Substitutions in a minibinder against hydroxymyristoyl-ACP dehydratase

The surface that the binder covered on hydroxymyristoyl-ACP dehydratase from Comamonadaceae comprised an exposed strand, a neighbouring helix and loops rich in nonpolar residues. All structures were computed, and the effect of each substitution was deduced from those predictions rather than measured.

Target sequence: MNSLEFDFQVAMDHPSLPGHFPGRPVVPGVLLLDHVLQAISRFTGQDVGGLRQVKFMSALLPGEHAHASCEVDGLRASFRVLTRRQGADVVVAEGAASLIARVGA

Starting sequence of the 88-residue binder: SKEYYGLTEEEVEEIDEKYFDGGVLKLGEPDGIPEKVVEILAIAIAASSSPEEAYKLAMSLISDPEDKKRFKILYRLHLIYIEKVENQ

Co-folded model of the target and the binder:
Amino acid sequence: MNSLEFDFQVAMDHPSLPGHFPGRPVVPGVLLLDHVLQAISRFTGQDVGGLRQVKFMSALLPGEHAHASCEVDGLRASFRVLTRRQGADVVVAEGAASLIARVGA
Amino acid sequence: SKEYYGLTEEEVEEIDEKYFDGGVLKLGEPDGIPEKVVEILAIAIAASSSPEEAYKLAMSLISDPEDKKRFKILYRLHLIYIEKVENQ
């Protein structure tokens, strides 16, 4: 059983932002998910076999710092992403994924 | 107004009924969305100027029919996120 916590930030000039949306840049939710799933894979040494559950509660804005908390239990992972806004934690997303055990090379 | 950006209204209705509960994605074991499909959509968004362009690009990068199905589910989640952003 393992816990993983990490921070990330999507830069104001990230290429996903001009088209999402012109004049009102917002971090795409799937970009956030991609960051989290990649981190889980790196931390565990296992592939993410399937994203299973996702709820978005709020948008993440460019330049905001995001804090991800992940819990890994066997081949199951859960995650929550927070940002700090006006002195309070705001939940951006929650979800769960399944992992695939890697067989040695 | 509701825009589906590449998904048909029929597809959205079927996907919502089978894979979502009140806007929350919930998938059983065989329908889980692989990380590679999530990555493809993230890349497509970065390379596109609109949601519909992103849909078309991502679909062109996926060859496996099962991954196309999973992509459409993921893309619906993306549309739900867009709607939530518009209401904030």

A binder loop ran along the strand, where Leu25, Leu27 and Ile33 made backbone hydrogen bonds with target Val54, Arg52 and Leu51, respectively. The binder's second helix lay against the target helix around Val30 and Asp34, while its fourth helix covered target Phe56 and nearby loops. Each candidate was built from and compared with the working design, meaning the best sequence so far.

(1) G32Q+E86K changed a loop glycine near target Gly49 to Arg52 and a fourth-helix glutamate that grazed target Arg24. Judged against the working design, the candidate's predicted hold was neither firmer nor looser. Gln32 rested on target Gly49 and Gly50 and hydrogen-bonded to Ser98, while Lys86 remained peripheral. Binder Gly28 lost its backbone hydrogen bond to target Arg52, possibly cancelling the gain.

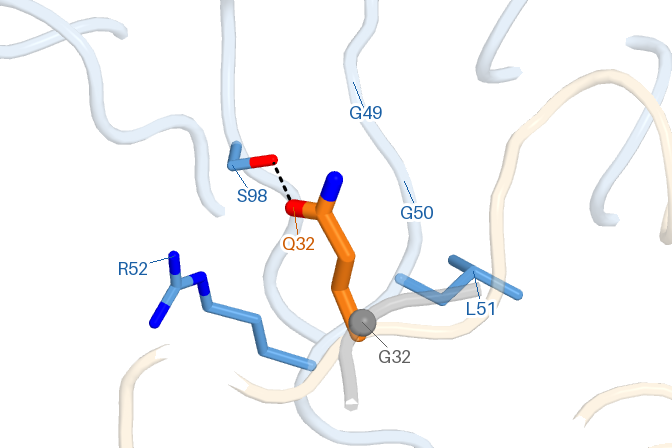
G32Q beside target Gly49 to Arg52 and Ser98, with the old residue gray, the new side chain orange and target residues blue. These views use one predicted model apiece and draw its polar contacts as dashes; the discussion ignores those that don't recur across predictions.

(2) G32A+E35Q altered the same glycine and a second-helix glutamate that touched target Leu37 and Gln38, close to the similarly charged Asp34. The variant was modelled as equivalent to the working design. Ala32 met target Gly50 and Arg52, and binder Leu27 replaced Gly28 in a hydrogen bond to that arginine. Gln35 removed the charge conflict but lost target Gln38, suggesting an even trade.

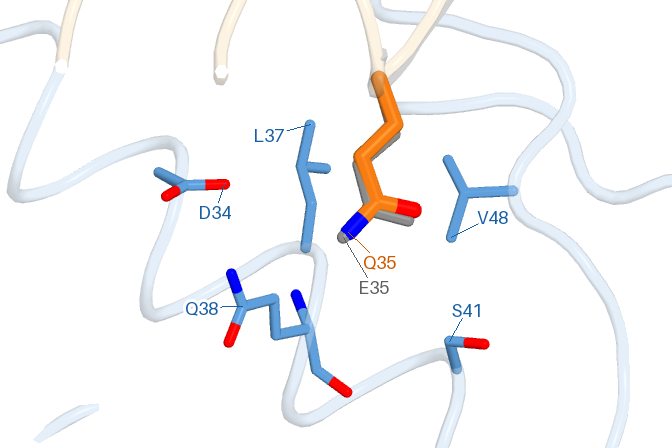
E35Q beside target Asp34, Leu37 and Gln38.

(3) I33Y+L77Y replaced the loop isoleucine paired with target Leu51 and a fourth-helix leucine lying on target Val54 and Phe56. In the prediction, the change seemed to hurt severely. The binder could no longer be placed reliably, so no new contacts could be assigned. Either tyrosine may have been too bulky or polar for its site.

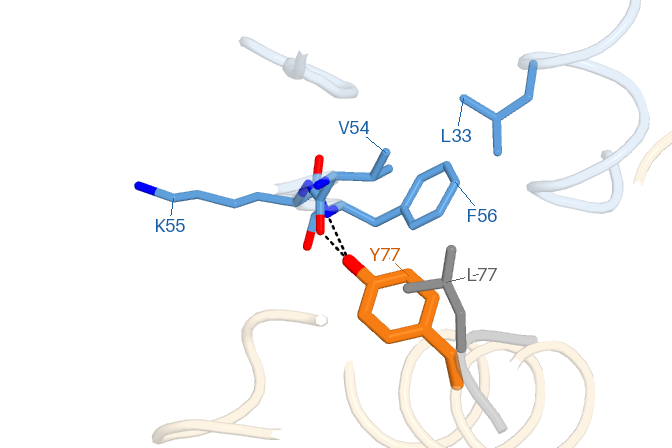
L77Y beside target Leu33, Val54, Lys55 and Phe56.

(4) E29F+L41Y exchanged a loop glutamate, salt-bridged to target Arg52, and a second-helix leucine resting on target Val30. With these substitutions, engagement was expected to be greatly impaired. Phe29 only brushed the arginine, Tyr41 retained the valine contact, and binder Tyr81 no longer packed against target Val27. Loss of the salt bridge, crowding by the new tyrosine, or both could have been responsible.

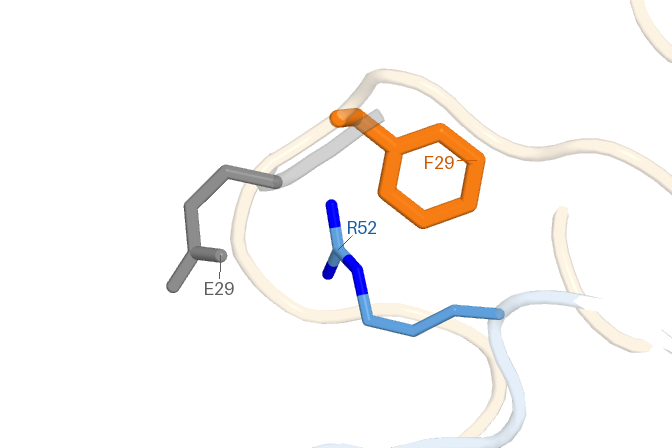
E29F beside target Arg52.

(5) I33F+E35L changed the isoleucine bonded to the target Leu51 backbone and the glutamate against target Leu37 and Gln38. The pair sharply reduced predicted binding. Phe33 lay on target Gly50 and Leu51, but its backbone bond moved to Gly49, and Leu35 retained only target Leu37. The binder loop also lost contacts with target Arg52, suggesting that the ring had pushed it out of register.

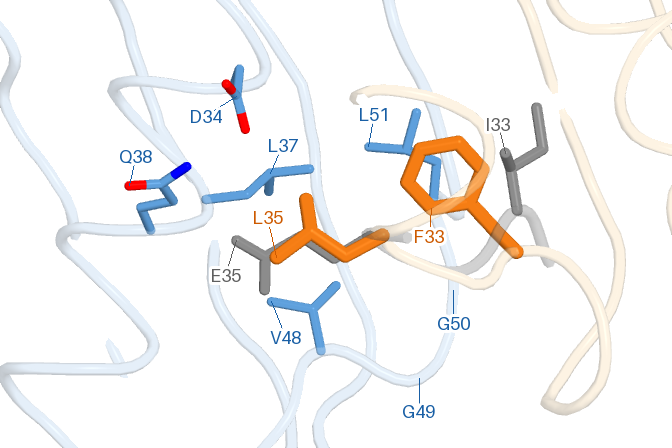
I33F+E35L beside target Leu37, Gln38 and Gly49 to Leu51.

(6) E29S+L41I revisited the binder's partners for target Arg52 and Val30. Relative to the working design, the computed hold was far looser. Ser29 had no stable partner, while Ile41 still touched the valine. Backbone bonds to target Leu51 and Arg52 gave way to bonds with Gly49 and Gln53. This slippage may have followed from the missing salt bridge or from fitting a β-branched residue into the helix.

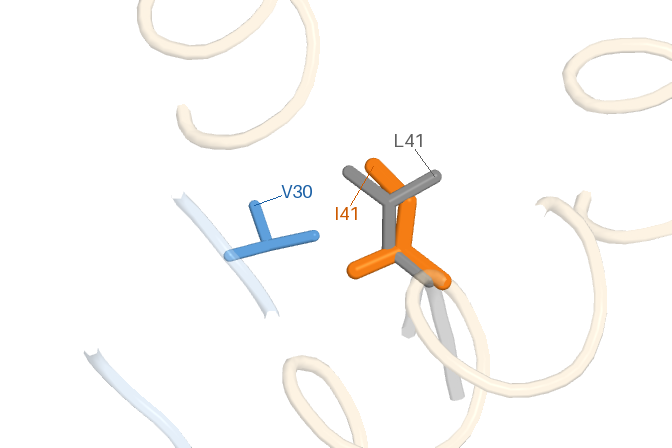
L41I beside target Val30.

(7) G32A+K84L replaced the glycine skirting the target strand and a fourth-helix lysine lying across target Phe56 and Met57. The variant behaved as an improved binder in the prediction and became the working design. Ala32 contacted target Gly50 and Arg52, and Leu84 extended the lysine's footprint to target Ser58. Binder Tyr81 gained contacts with target Val26 and Leu60. Leucine plausibly suited this nonpolar patch better than lysine, although neither substitution was tested alone.

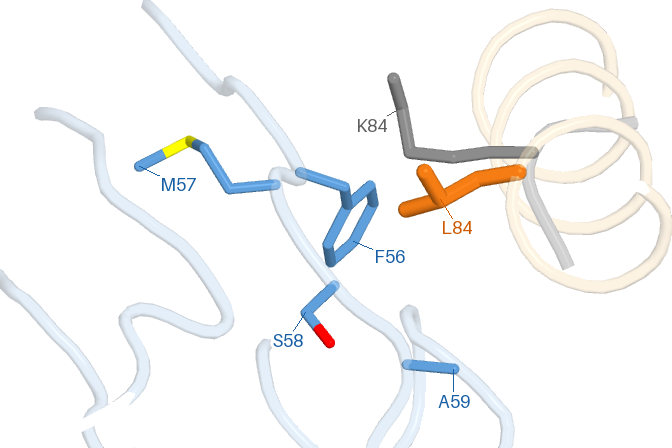
K84L beside target Phe56, Met57, Ser58 and Ala59.

(8) E35R+E86D altered the glutamate near target Asp34 and Leu37 and the one grazing target Arg24. The change seemed to do nothing to predicted binding. Arg35 lay against target Leu37 and Gln38 without pairing with Asp34, and Asp86 formed a salt bridge with target Arg24. Exposure to water at the rim may have limited that bridge's value.

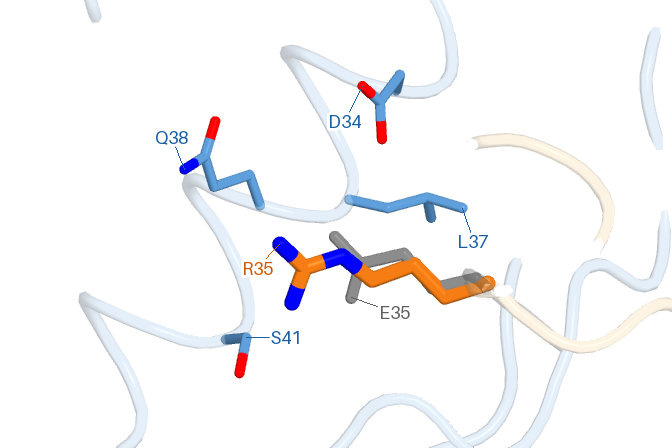
E35R beside target Asp34, Leu37 and Gln38.

(9) L27Q+E29R changed the loop leucine that both covered and hydrogen-bonded to target Arg52, and the glutamate that now only skimmed it. Engagement was predicted to be impaired. Gln27 kept just the backbone pairing, Arg29 found no lasting partner, and binder Ala32 lost the arginine. Reduced nonpolar cover and a nearby positive charge were both plausible causes.

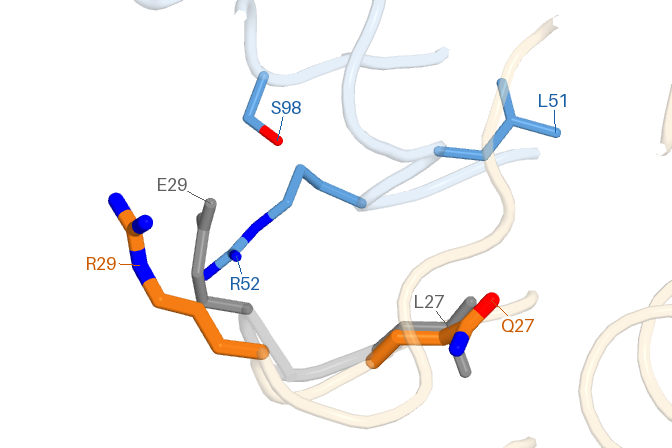
L27Q+E29R beside target Leu51, Arg52 and Ser98.

(10) L25F+V38A enlarged the loop residue paired with target Val54 and shortened a second-helix valine seated on target Val30, Leu33 and Asp34. Together they greatly reduced modelled binding. Phe25 kept its backbone bond and also reached target Leu51, but Ala38 lost touch with the target helix. A cavity there, or displacement of the loop by the ring, could have explained the loss.

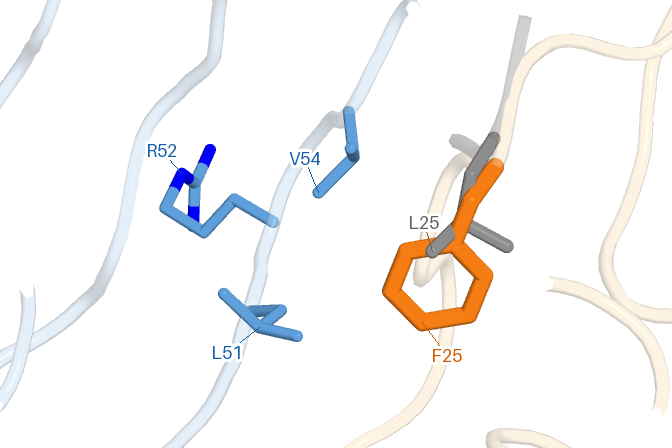
L25F beside target Leu51, Arg52 and Val54.

(11) P34E+S48Y replaced loop residues in marginal contact, the proline with target Gly49 and Gly50 and the serine with target Gly19. The predicted hold was much looser than that of the working design. Glu34 stayed marginal and Tyr48 made no steady contact, so local interactions explained little. Binder Ala32 lost target Arg52 and binder Val38 lost target Leu33, perhaps because the rigid proline had organised that segment.

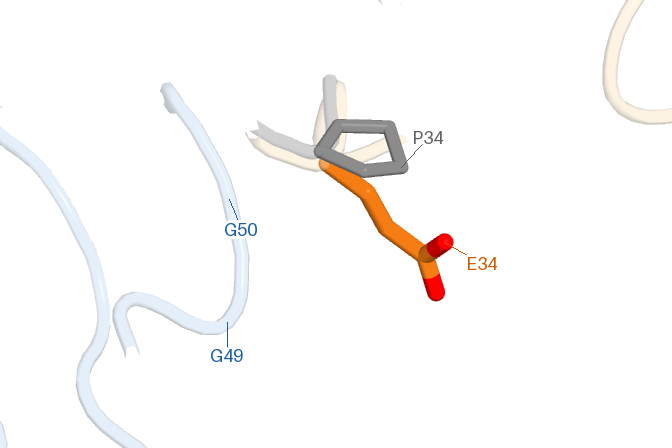
P34E beside target Gly49 and Gly50.

(12) E35Q+S48P changed the glutamate by target Asp34 and Leu37 and the serine near target Gly19. The variant was modelled as a compromised binder. Gln35 retained the leucine contact, Pro48 had no stable partner, and binder Tyr81 lost target Val26 and Leu60. Since E35Q had been tolerated in candidate 2, backbone restriction by proline was the likelier cause, though unproven.

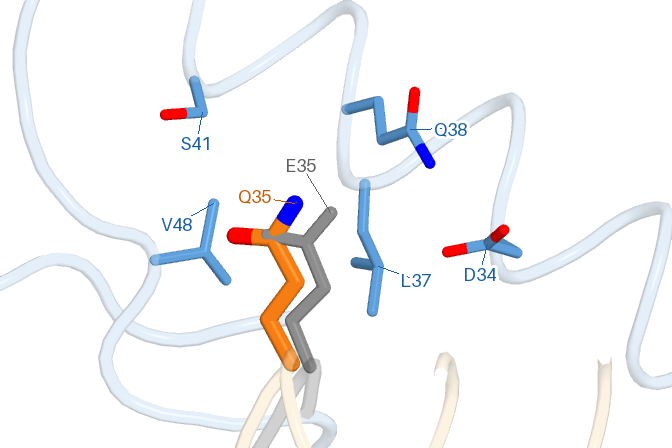
E35Q beside target Asp34, Leu37 and Gln38.

(13) A42L+Y81F replaced a second-helix alanine that scarcely reached target Val30 and Leu31, and a fourth-helix tyrosine. The latter sat among target His20, Val26 to Gly29, Phe56 and Ala59, hydrogen-bonded to the Val27 and Leu60 backbones. The change seemed to help predicted binding, and both substitutions were carried forward. Leu42 spanned target Val30, Leu31 and Asp34, while Phe81 kept most of the ring contacts without the hydrogen bonds. Better filling beside the helix, or avoiding burial of a hydroxyl, may have contributed.

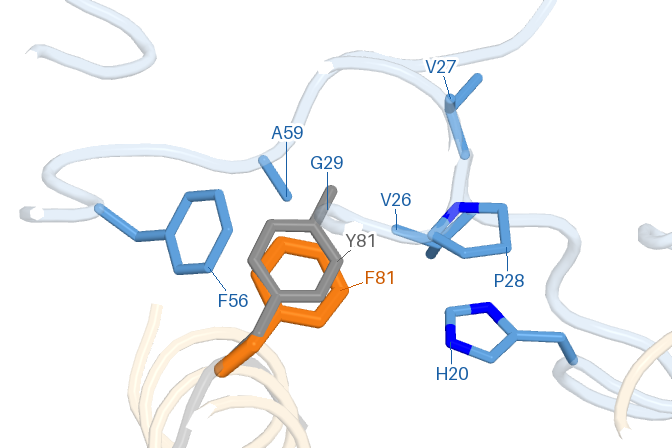
Y81F among target His20, Val26 to Gly29, Phe56 and Ala59.

(14) G23D+E39R altered a loop glycine bordering target Val54 and a second-helix glutamate close to the negative charge of target Asp34. Engagement was expected to be preserved, and the working design stood. Arg39 formed a salt bridge with that aspartate, while Asp23 only grazed target Val54 and Lys55. The cost of stripping water from the paired charges may have offset their attraction.

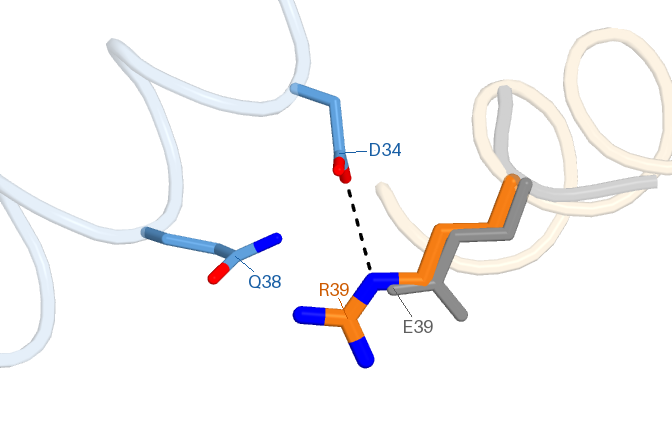
E39R beside target Asp34 and Gln38.

(15) G23D+V24T changed the same glycine and the adjacent valine, which leaned on target Lys55. The pair did not appreciably alter computed binding. Asp23 remained at the fringe, and Thr24 kept the lysine contact, probably because threonine closely resembles valine in shape.

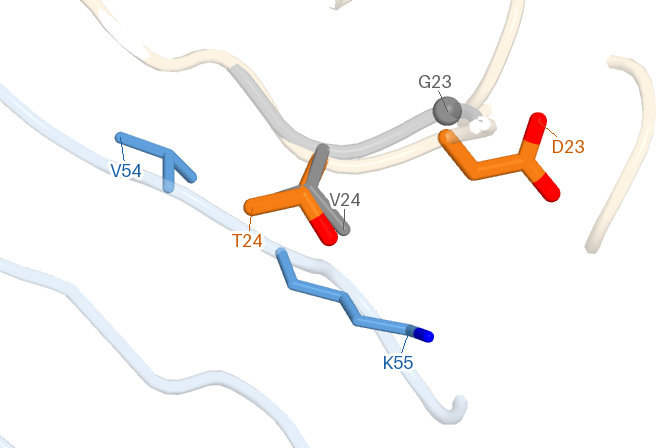
G23D+V24T beside target Val54 and Lys55.

(16) L42R+S48D replaced the leucine covering target Val30, Leu31 and Asp34 and the serine near target Gly19. Judged against the working design, the modelled hold was looser. Arg42 gained a salt bridge with target Asp34 but lost Val30, and Asp48 had no steady partner. Charge pairing may have been a poor exchange for nonpolar packing, although every candidate that replaced binder Ser48 had fared worse.

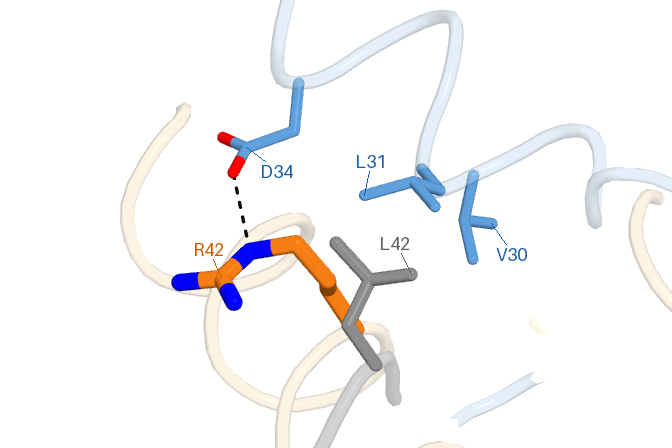
L42R beside target Val30, Leu31 and Asp34.

(17) G28S+R76Y changed a loop glycine now skimming target Arg52 and a fourth-helix arginine without stable target contacts. The variant behaved in the prediction much like the working design. Ser28 stayed marginal and Tyr76 did not engage the target, consistent with both side chains lying outside the main interface.

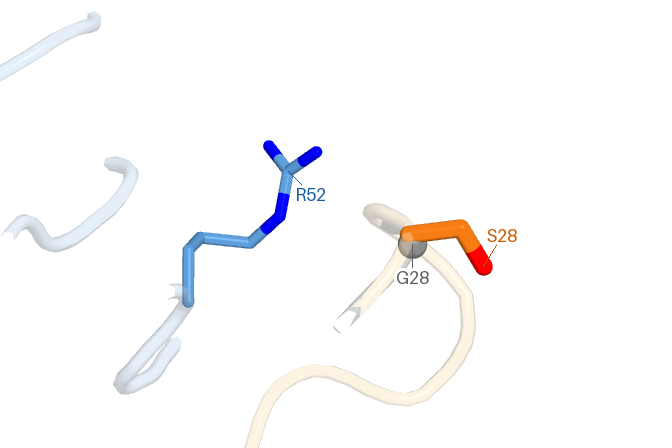
G28S beside target Arg52.

(18) V24T+E39R combined earlier substitutions at the valine on target Lys55 and the glutamate near target Asp34. The change seemed to make no difference to predicted affinity. Thr24 preserved its contact and Arg39 again formed the salt bridge, while binder Val38 lost touch with the aspartate. As before, pairing this charge appeared to offer little net benefit.

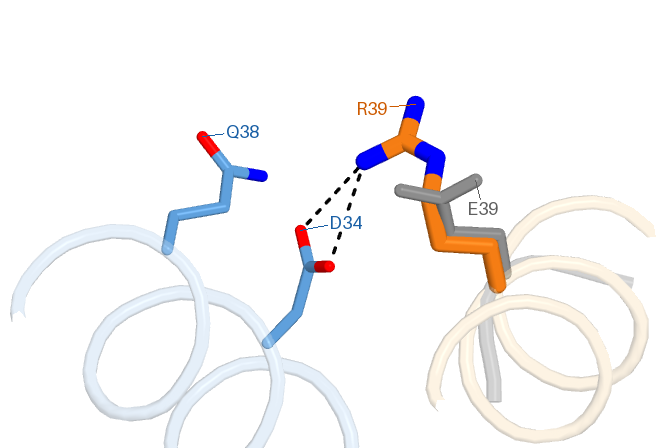
E39R beside target Asp34 and Gln38.

(19) S49K+E86M replaced a loop serine bordering target Gly19 and Pro22 and the glutamate near target Arg24. Engagement was predicted to be preserved, leaving the working design unchanged. Lys49 only brushed target Gly19, and Met86 settled against target Phe21, a contact perhaps too exposed to matter.

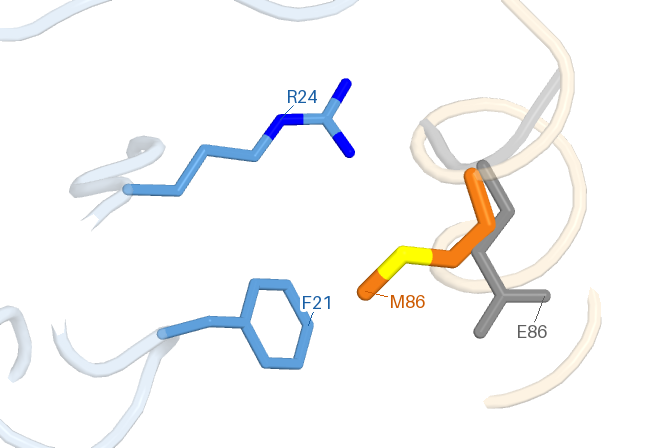
E86M beside target Phe21 and Arg24.

The best design was candidate 13, which carried G32A+A42L+Y81F+K84L. Its interface was modelled with confidence, and its predicted binding was far better than that of the starting design.

Final sequence: SKEYYGLTEEEVEEIDEKYFDGGVLKLGEPDAIPEKVVEILLIAIAASSSPEEAYKLAMSLISDPEDKKRFKILYRLHLIFIELVENQ

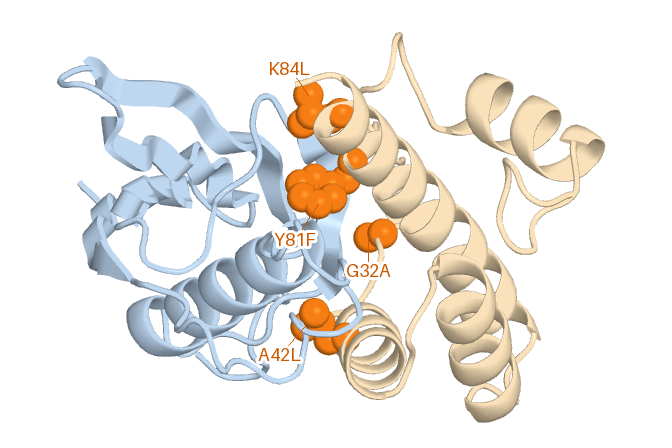
The final complex, with the target pale blue, the binder pale orange and side chains differing from the start as orange spheres.

Overall, the predictions favored a binder that kept its loop in register with the target strand and covered the adjoining surface with well-fitted nonpolar side chains. In the loop, this meant retaining Leu25, Leu27 and Ile33 opposite target Val54, Arg52 and Leu51, with a small Ala32 alongside. On the second helix, it meant aliphatic Val38, Leu41 and Leu42 over target Val30, Leu31 and Asp34, with Ile45 against target Pro28. On the fourth, it meant Leu77, an aromatic Phe81 and Leu84 around target Phe56.

Added salt bridges to target Asp34 or Arg24 brought no predicted gain, and binder positions 23, 24, 28, 39, 49, 76 and 86 tolerated the substitutions tried. Because substitutions came in pairs, individual liabilities remained uncertain. The predictions nevertheless favored avoiding aromatic rings at binder positions 25, 33, 41 and 77, isoleucine at 41, a smaller residue at 38 and polar residues at 27 and 42, and they favored leaving binder Glu29, Pro34 and Ser48 in place.